The target is the response regulator Rcp1 from Cytophagales: MTSPVISESKRTEKHSSVLIVEDNRDQQVLIRYALQQSFNKVKPVCVDNAEEALAYLDSCVENQEELPKLVLLDLYLPEAEQGWQLLRQIKEYPVGRNMPVVVLSVSNADEDIQRSYQLGANSYIAKPLEYEQWLTYFQTMRLYWWETVTLPRQPYKR

The starting design is a 66-residue minibinder: MDFEFLLTFLRYAARYGTKDDYYKMYRYFLRQFEEGKKNGEITEEEAKEYLEKLEKIVEEFKKRNQ

Predicted structure:
């Protein structure tokens, strides 16, 4: 019997979380499923609004848990102003500044895209109409978000 | 791999992103593009079209960062 150095925290495979902020339940399901089909070992966390998103992030910090590796933020929650404000608030977190945020929106207006980047968005996706396009988009960007736009590795709690 | 989508992402980074985001996306596009050419995912005709679009995006980035 070997002597364990310290207690293991979790024996299950590590799953990086992706926070999905979307007030439409049908969209949540679609995005969650497309995400899980495209990313290996991801834990999607869906919340309906900005308050729940911030509460989730606060919970991660308070419990010393890994922050989401990626945030998918629907701009309209239900109005764009809620999305803008959430984006600003996420980027004002000391640790949240380094958490990539992808804005999802039905809008293709240059003003919305530009403002999203001005507020710190790392990407902007105009929501595709079909599930197959969601799969393609997530598969295309998986390595970029997961490996290329890298924040410092979040500590693994043993 | 959706190279038109990658070019859209790169265009947004060129127009609205930081220089760092642009260069990261640019390197990512080139890596996927070269791999796609090597593995046959991209035809010679498609490669020409993608490079023409890429050149326009590079010009947009340069204008913004004069």

The site is a largely hydrophobic surface made of a target strand (S123 to I125) and two target helices, one bearing I113, Q114 and Y117, the other Y137, T140, M141 and Y144. The binder's first helix lays F5, L6, F9, Y12 and Y16 across it, and its second helix adds M25 and Y28 around target Y144. All structures and binding outcomes here are computer predictions, with nothing measured. Each step makes replacements in the current lead, meaning the best binder so far.

Step 1, D21A+Y28M, is expected to hurt badly. Binder Y28 starts out lying against target L143 and Y144 and hydrogen bonding to the backbone of T140, while binder D21 only grazes target N122 and Y144. The variant cannot be placed reliably. Losing the tyrosine's ring and hydroxyl seems the likelier cause, though the two replacements are not separated.

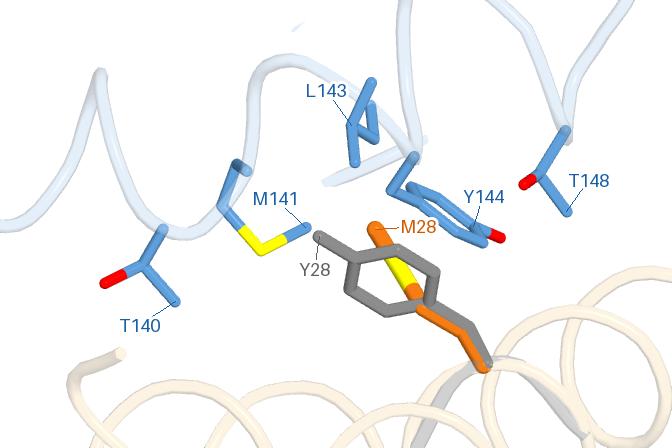
Y28M overlaid on the earlier pose near target T140, L143 and Y144, with the old side chain gray, the new one orange and target residues blue. The close-ups each come from a single predicted structure, whose polar contacts are dashed; only those that persist from model to model count as bonds in the text.

Step 2, F5W, is computed to be strongly unfavorable. Binder F5 sits among target I125, Y137, T140 and M141, and with tryptophan no dependable binding mode emerges. The larger ring may be hard to accommodate with the rest of the starting interface unchanged.

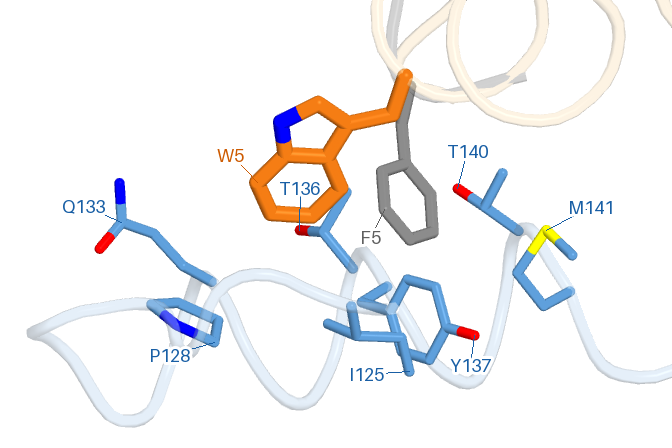
F5W beside target I125, Y137, T140 and M141.

Step 3 tries Y12I, which is expected to hurt a great deal. Binder Y12 spans target I113, Y117 and Y124, whereas the isoleucine variant has no clear placement. A short, beta-branched side chain may be the wrong shape for this spot.

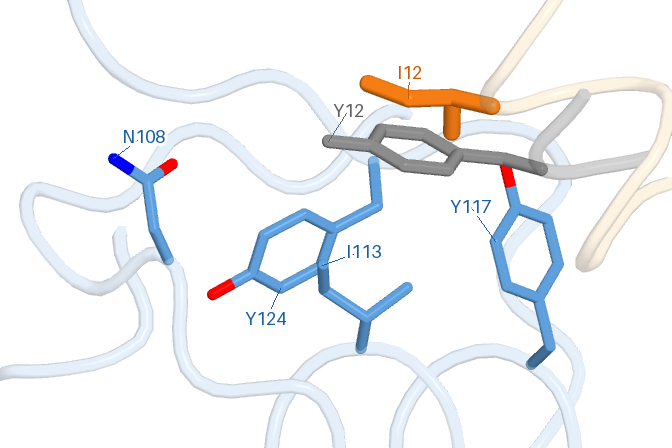
Y12I with target I113, Y117 and Y124.

Step 4, F5W+Y12R, is computed to be favorable and becomes the current lead. Binder W5 rests on target T136 and Y137, away from I125, T140 and M141. Binder R12 keeps contact with target I113 and Y117 and donates a hydrogen bond to the Y124 backbone. Elsewhere, binder F9 reaches target Y137, and binder D21 hydrogen bonds to target N122. Only Y12R distinguishes this design from step 2, so arginine rescues the tryptophan variant, perhaps by letting the helix settle differently.

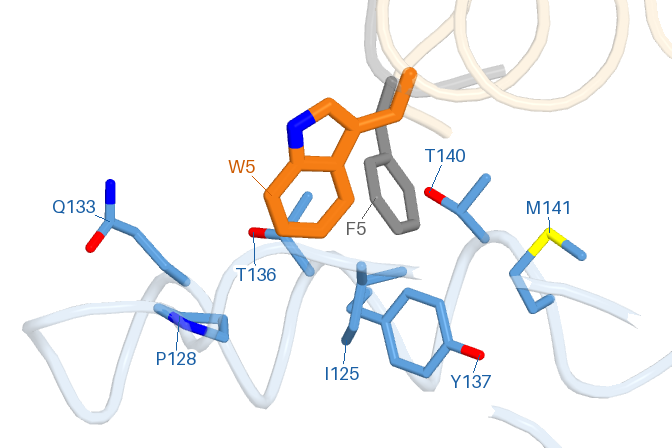
F5W among target I125, T136, Y137 and T140.

In step 5, L6V+R12M+K24R is expected to hurt severely. Binder V6 barely reaches target T140, on which leucine rested. Binder M12 retains target I113 but loses Y117 and the Y124 backbone bond, which its side chain cannot donate. Binder position 24 trades packing on target T148 for a faint touch on Y144. Any of these losses could matter, and new contacts from binder D2 and W5 do not make up the difference.

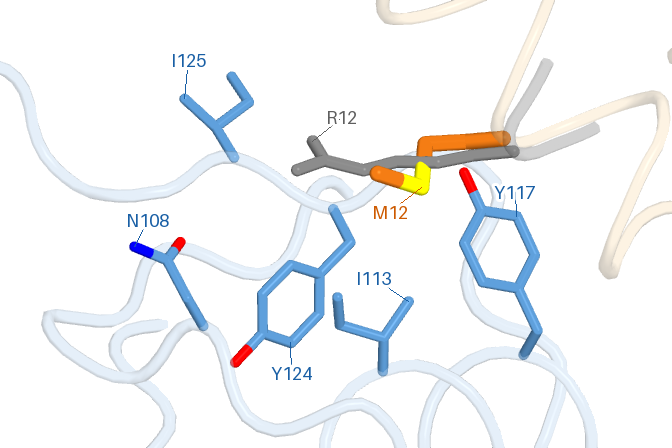
R12M near target I113, Y117 and Y124.

Step 6, D2E+R12Y+Y28L, is computed to be highly unfavorable. Binder positions 2 and 28 both lose their hydrogen bonds to target T140, although binder L28 still covers target L143 and Y144. The salt bridge from binder R31 to target E147 also goes. Binder Y12 packs against target Y124 without arginine's backbone bond and recreates the W5 and Y12 pairing of step 2, so there are several plausible culprits.

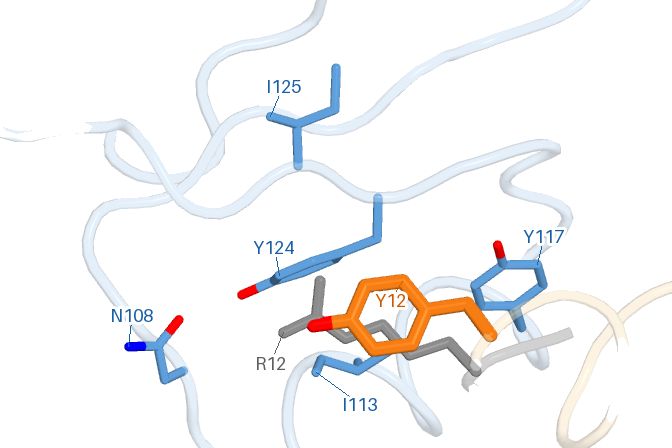
R12Y facing target I113, Y117 and Y124.

Step 7 makes the single replacement R31Y, and it is expected to hurt greatly. Binder R31 pairs with target E147, which neutral tyrosine cannot do through charge, and the modelled complex becomes uncertain. This suggests that the salt bridge helps position the second helix.

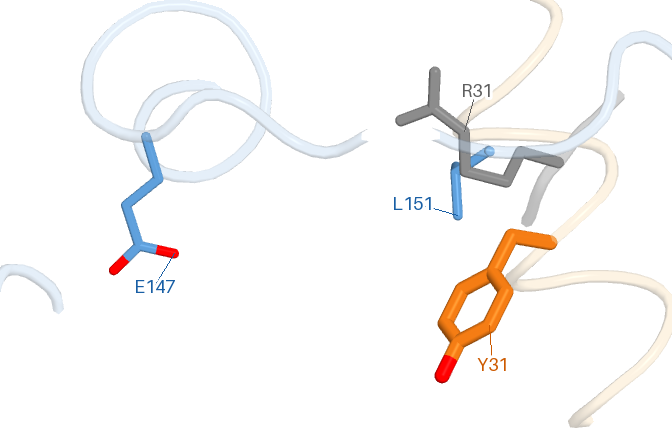
R31Y next to target E147 and L151.

Step 8, F9Y, is computed to be very unfavorable. Binder F9 lies against target I125, Y137 and M141, and adding a hydroxyl leaves no trustworthy pose. A likely reason is the cost of burying a polar group in such a greasy patch.

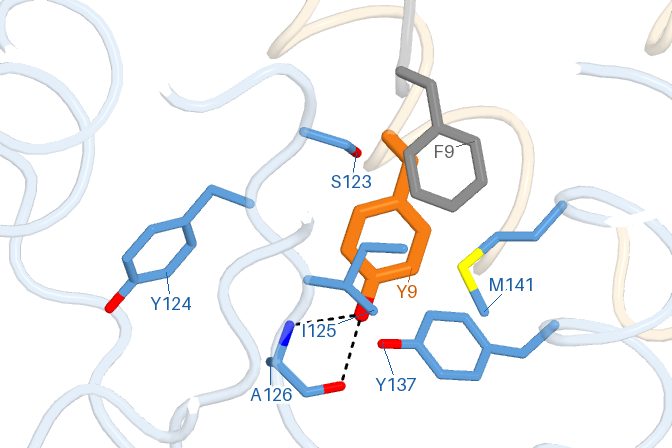
F9Y with target I125, Y137 and M141.

Step 9, M1T+Y28Q, is expected to hurt substantially. Both original binder residues engage target T140, and the variant has no convincing placement. Glutamine can form hydrogen bonds but offers no ring to target L143 and Y144. That may be the problem, though M1T could contribute.

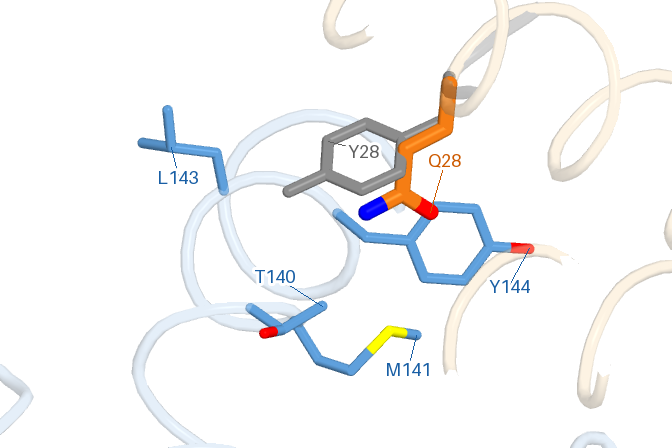
Y28Q overlaid on the earlier pose, by target T140, L143 and Y144.

For step 10, R12K, the computed effect is sharply unfavorable. Lysine preserves the charge of binder R12, yet the arrangement against target I113, Y117 and Y124 is no longer predicted with confidence. Positive charge alone evidently does not account for arginine's benefit.

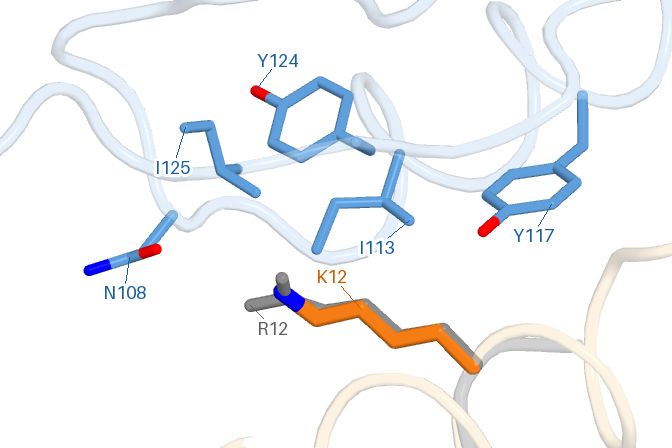
R12K overlaid on the earlier pose, by target I113, Y117 and Y124.

Step 11, M1R+D20G+Y28K, is expected to hurt heavily. It replaces binder M1 and Y28, both partners of target T140, and removes the carboxylate that pairs binder D20 with target R153. Glycine also tends to weaken helices. With no reliable complex to inspect, these effects cannot be ranked.

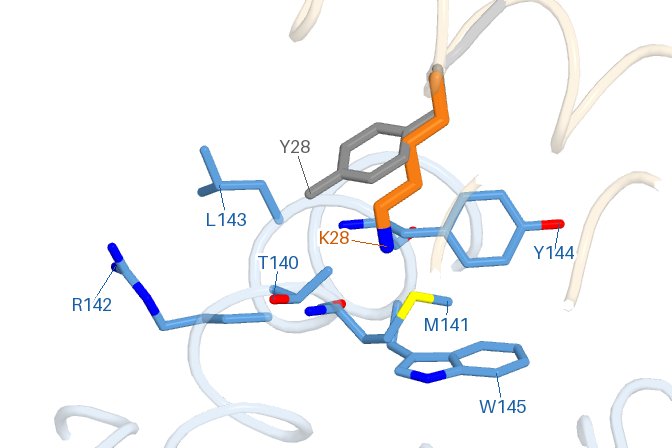
Y28K overlaid on the earlier pose, by target T140, L143 and Y144.

Step 12, R12D, is expected to help, so the current lead now carries F5W+Y12D. Binder D12 still touches target I113 and Y117, and binder W5 gains target P128. The hydrogen bond to the target Y124 backbone disappears, as does the one between binder D21 and target N122. These contacts do not readily explain the gain, but they show that position 12 can do without both the positive charge and the backbone bond.

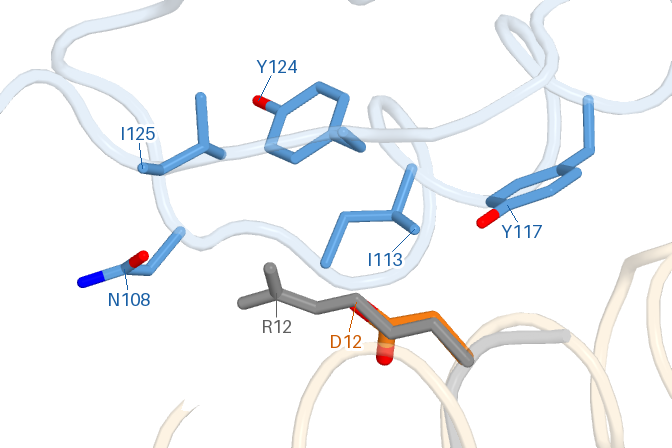
R12D beside target I113, Y117 and Y124.

Step 13, F9I+D20E, is computed to be strongly unfavorable. Where binder F9 covered target I125, Y137 and M141, I9 only brushes target Y124 and I125. Binder W5 also leaves target P128, Q133 and T136 for T140. Binder position 20 has no consistent contact before or after, so poorer packing at position 9 is the more natural inference, though it is not isolated.

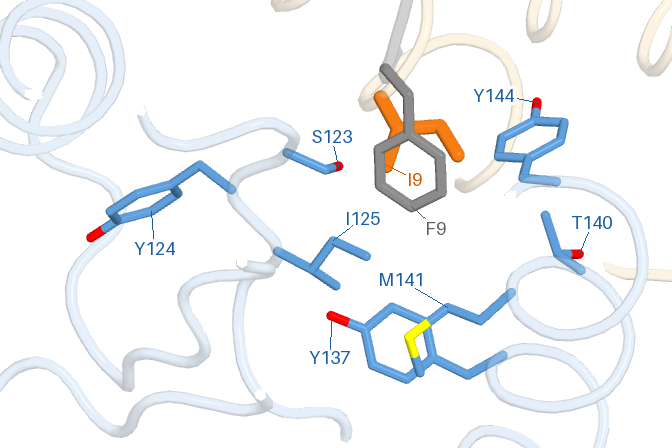
F9I near target Y124, I125, Y137 and M141.

Step 14, L6I+Y16G+K24L, is expected to hurt badly. In the current lead, binder L6 meets target T140, binder Y16 covers target I113, Q114 and Y117, and binder K24 lies along target Y144 and T148. The variant cannot be positioned with any assurance. Exchanging a broad ring for a flexible glycine is an obvious suspect, but all three sites change together.

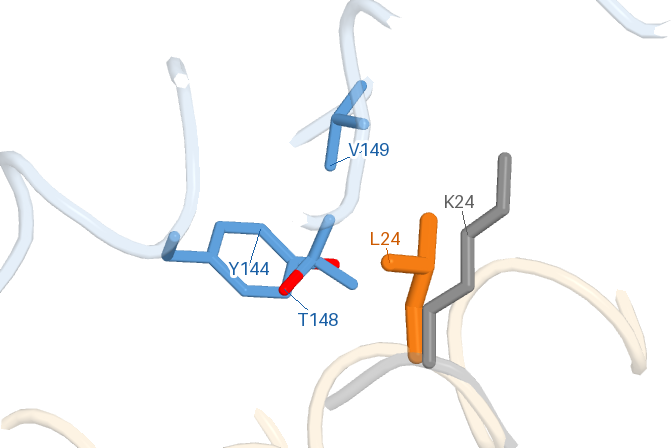
K24L overlaid on the earlier pose, by target Y144, T148 and V149.

Step 15, D21E, is computed to be unfavorable, though less so than the earlier setbacks. Binder D21 only skims the target around N122, while the longer glutamate hydrogen bonds to that residue. The contacts leave the decline unexplained, and an extra hydrogen bond is clearly no guarantee of improvement.

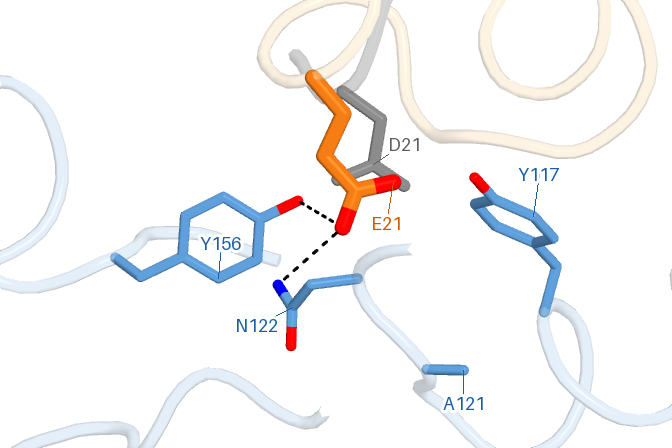
D21E with target Y117, A121 and N122.

In step 16, A13M+K38R is expected to hurt considerably. Binder A13 grazes target Y117, and M13 manages only glancing contact with target Y117, N122 and S123. Binder position 38 has no stable target partner in either form. The binder shifts, gaining a hydrogen bond from its Y16 to target D110 but losing the hold of its M1 and D2 on target T140. The methionine may not fit alongside the large rings at binder positions 5 and 9.

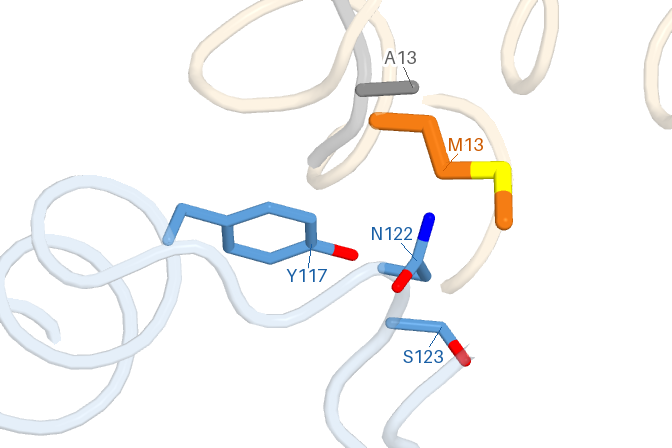
A13M beside target Y117, N122 and S123.

Step 17, W5L+F9I+A13M, is computed to be favorable and becomes the current lead. Binder L5 keeps only target Y137 from tryptophan's wider footprint. Binder I9 now packs against target I125 and M141, and binder M13 against target Y117, where each made only marginal contact in steps 13 and 16. Binder Y16 and D21 gain hydrogen bonds to target D110 and N122 respectively, while binder K24 loses target T148. Positions 5, 9 and 13 lie on successive turns of one helical face, so shrinking two while enlarging the third plausibly reseats the whole helix. The credit belongs to the combination.

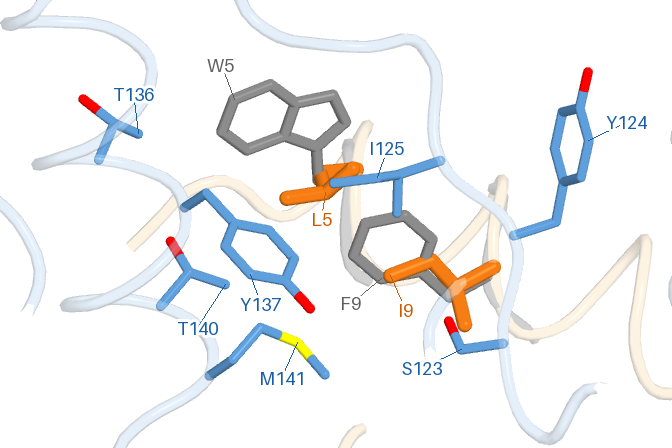
W5L+F9I among target I125, Y137, T140 and M141.

The best design overall is that of step 17, which carries F5L+F9I+Y12D+A13M relative to the start and is predicted to bind far better, with a confidently modelled interface: MDFELLLTILRDMARYGTKDDYYKMYRYFLRQFEEGKKNGEITEEEAKEYLEKLEKIVEEFKKRNQ

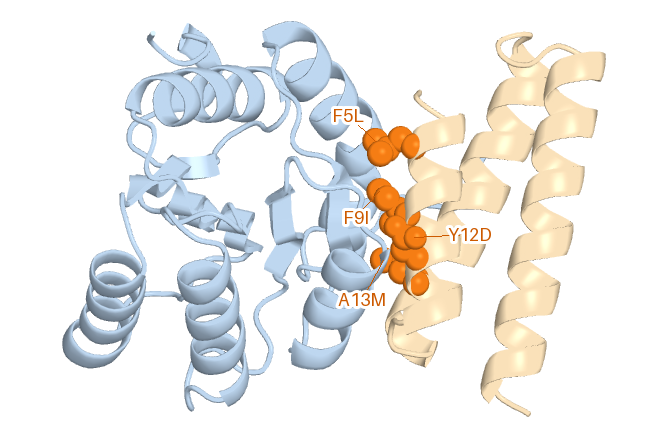
The whole final complex, with the target pale blue, the binder pale orange and side chains that differ from the start as orange spheres.

For this target, the predictions favor a hydrophobic stripe on the binder's first helix, with side-chain sizes chosen together: L5 on target Y137, L6 on target T140, I9 on target I125 and M141, and M13 on target Y117. Binder Y16 extends the stripe with a ring over target I113, Q114 and Y117 and a hydrogen bond to D110. At binder position 12, aspartate is preferred to arginine, and both to lysine, in the W5 designs where they are compared, so no simple charge rule applies.

Around that stripe, the favored designs keep binder M1 and D2 against target T140, binder K24 and M25 against target Y144, and a short acid at binder position 21 near target N122. They also keep binder Y28, with its ring on target L143 and Y144 and its hydrogen bond to the T140 backbone, and binder R31, whose positive charge meets target E147. Every variant lacking Y28 fares much worse, although each has other replacements too.

The predictions argue against tyrosine at binder positions 9 and 31, isoleucine or lysine at 12, and glutamate at 21, at least in the backgrounds tried. They also caution against judging the first helix one residue at a time, since W5, I9 and M13 each appear in both a much poorer design and an improved one.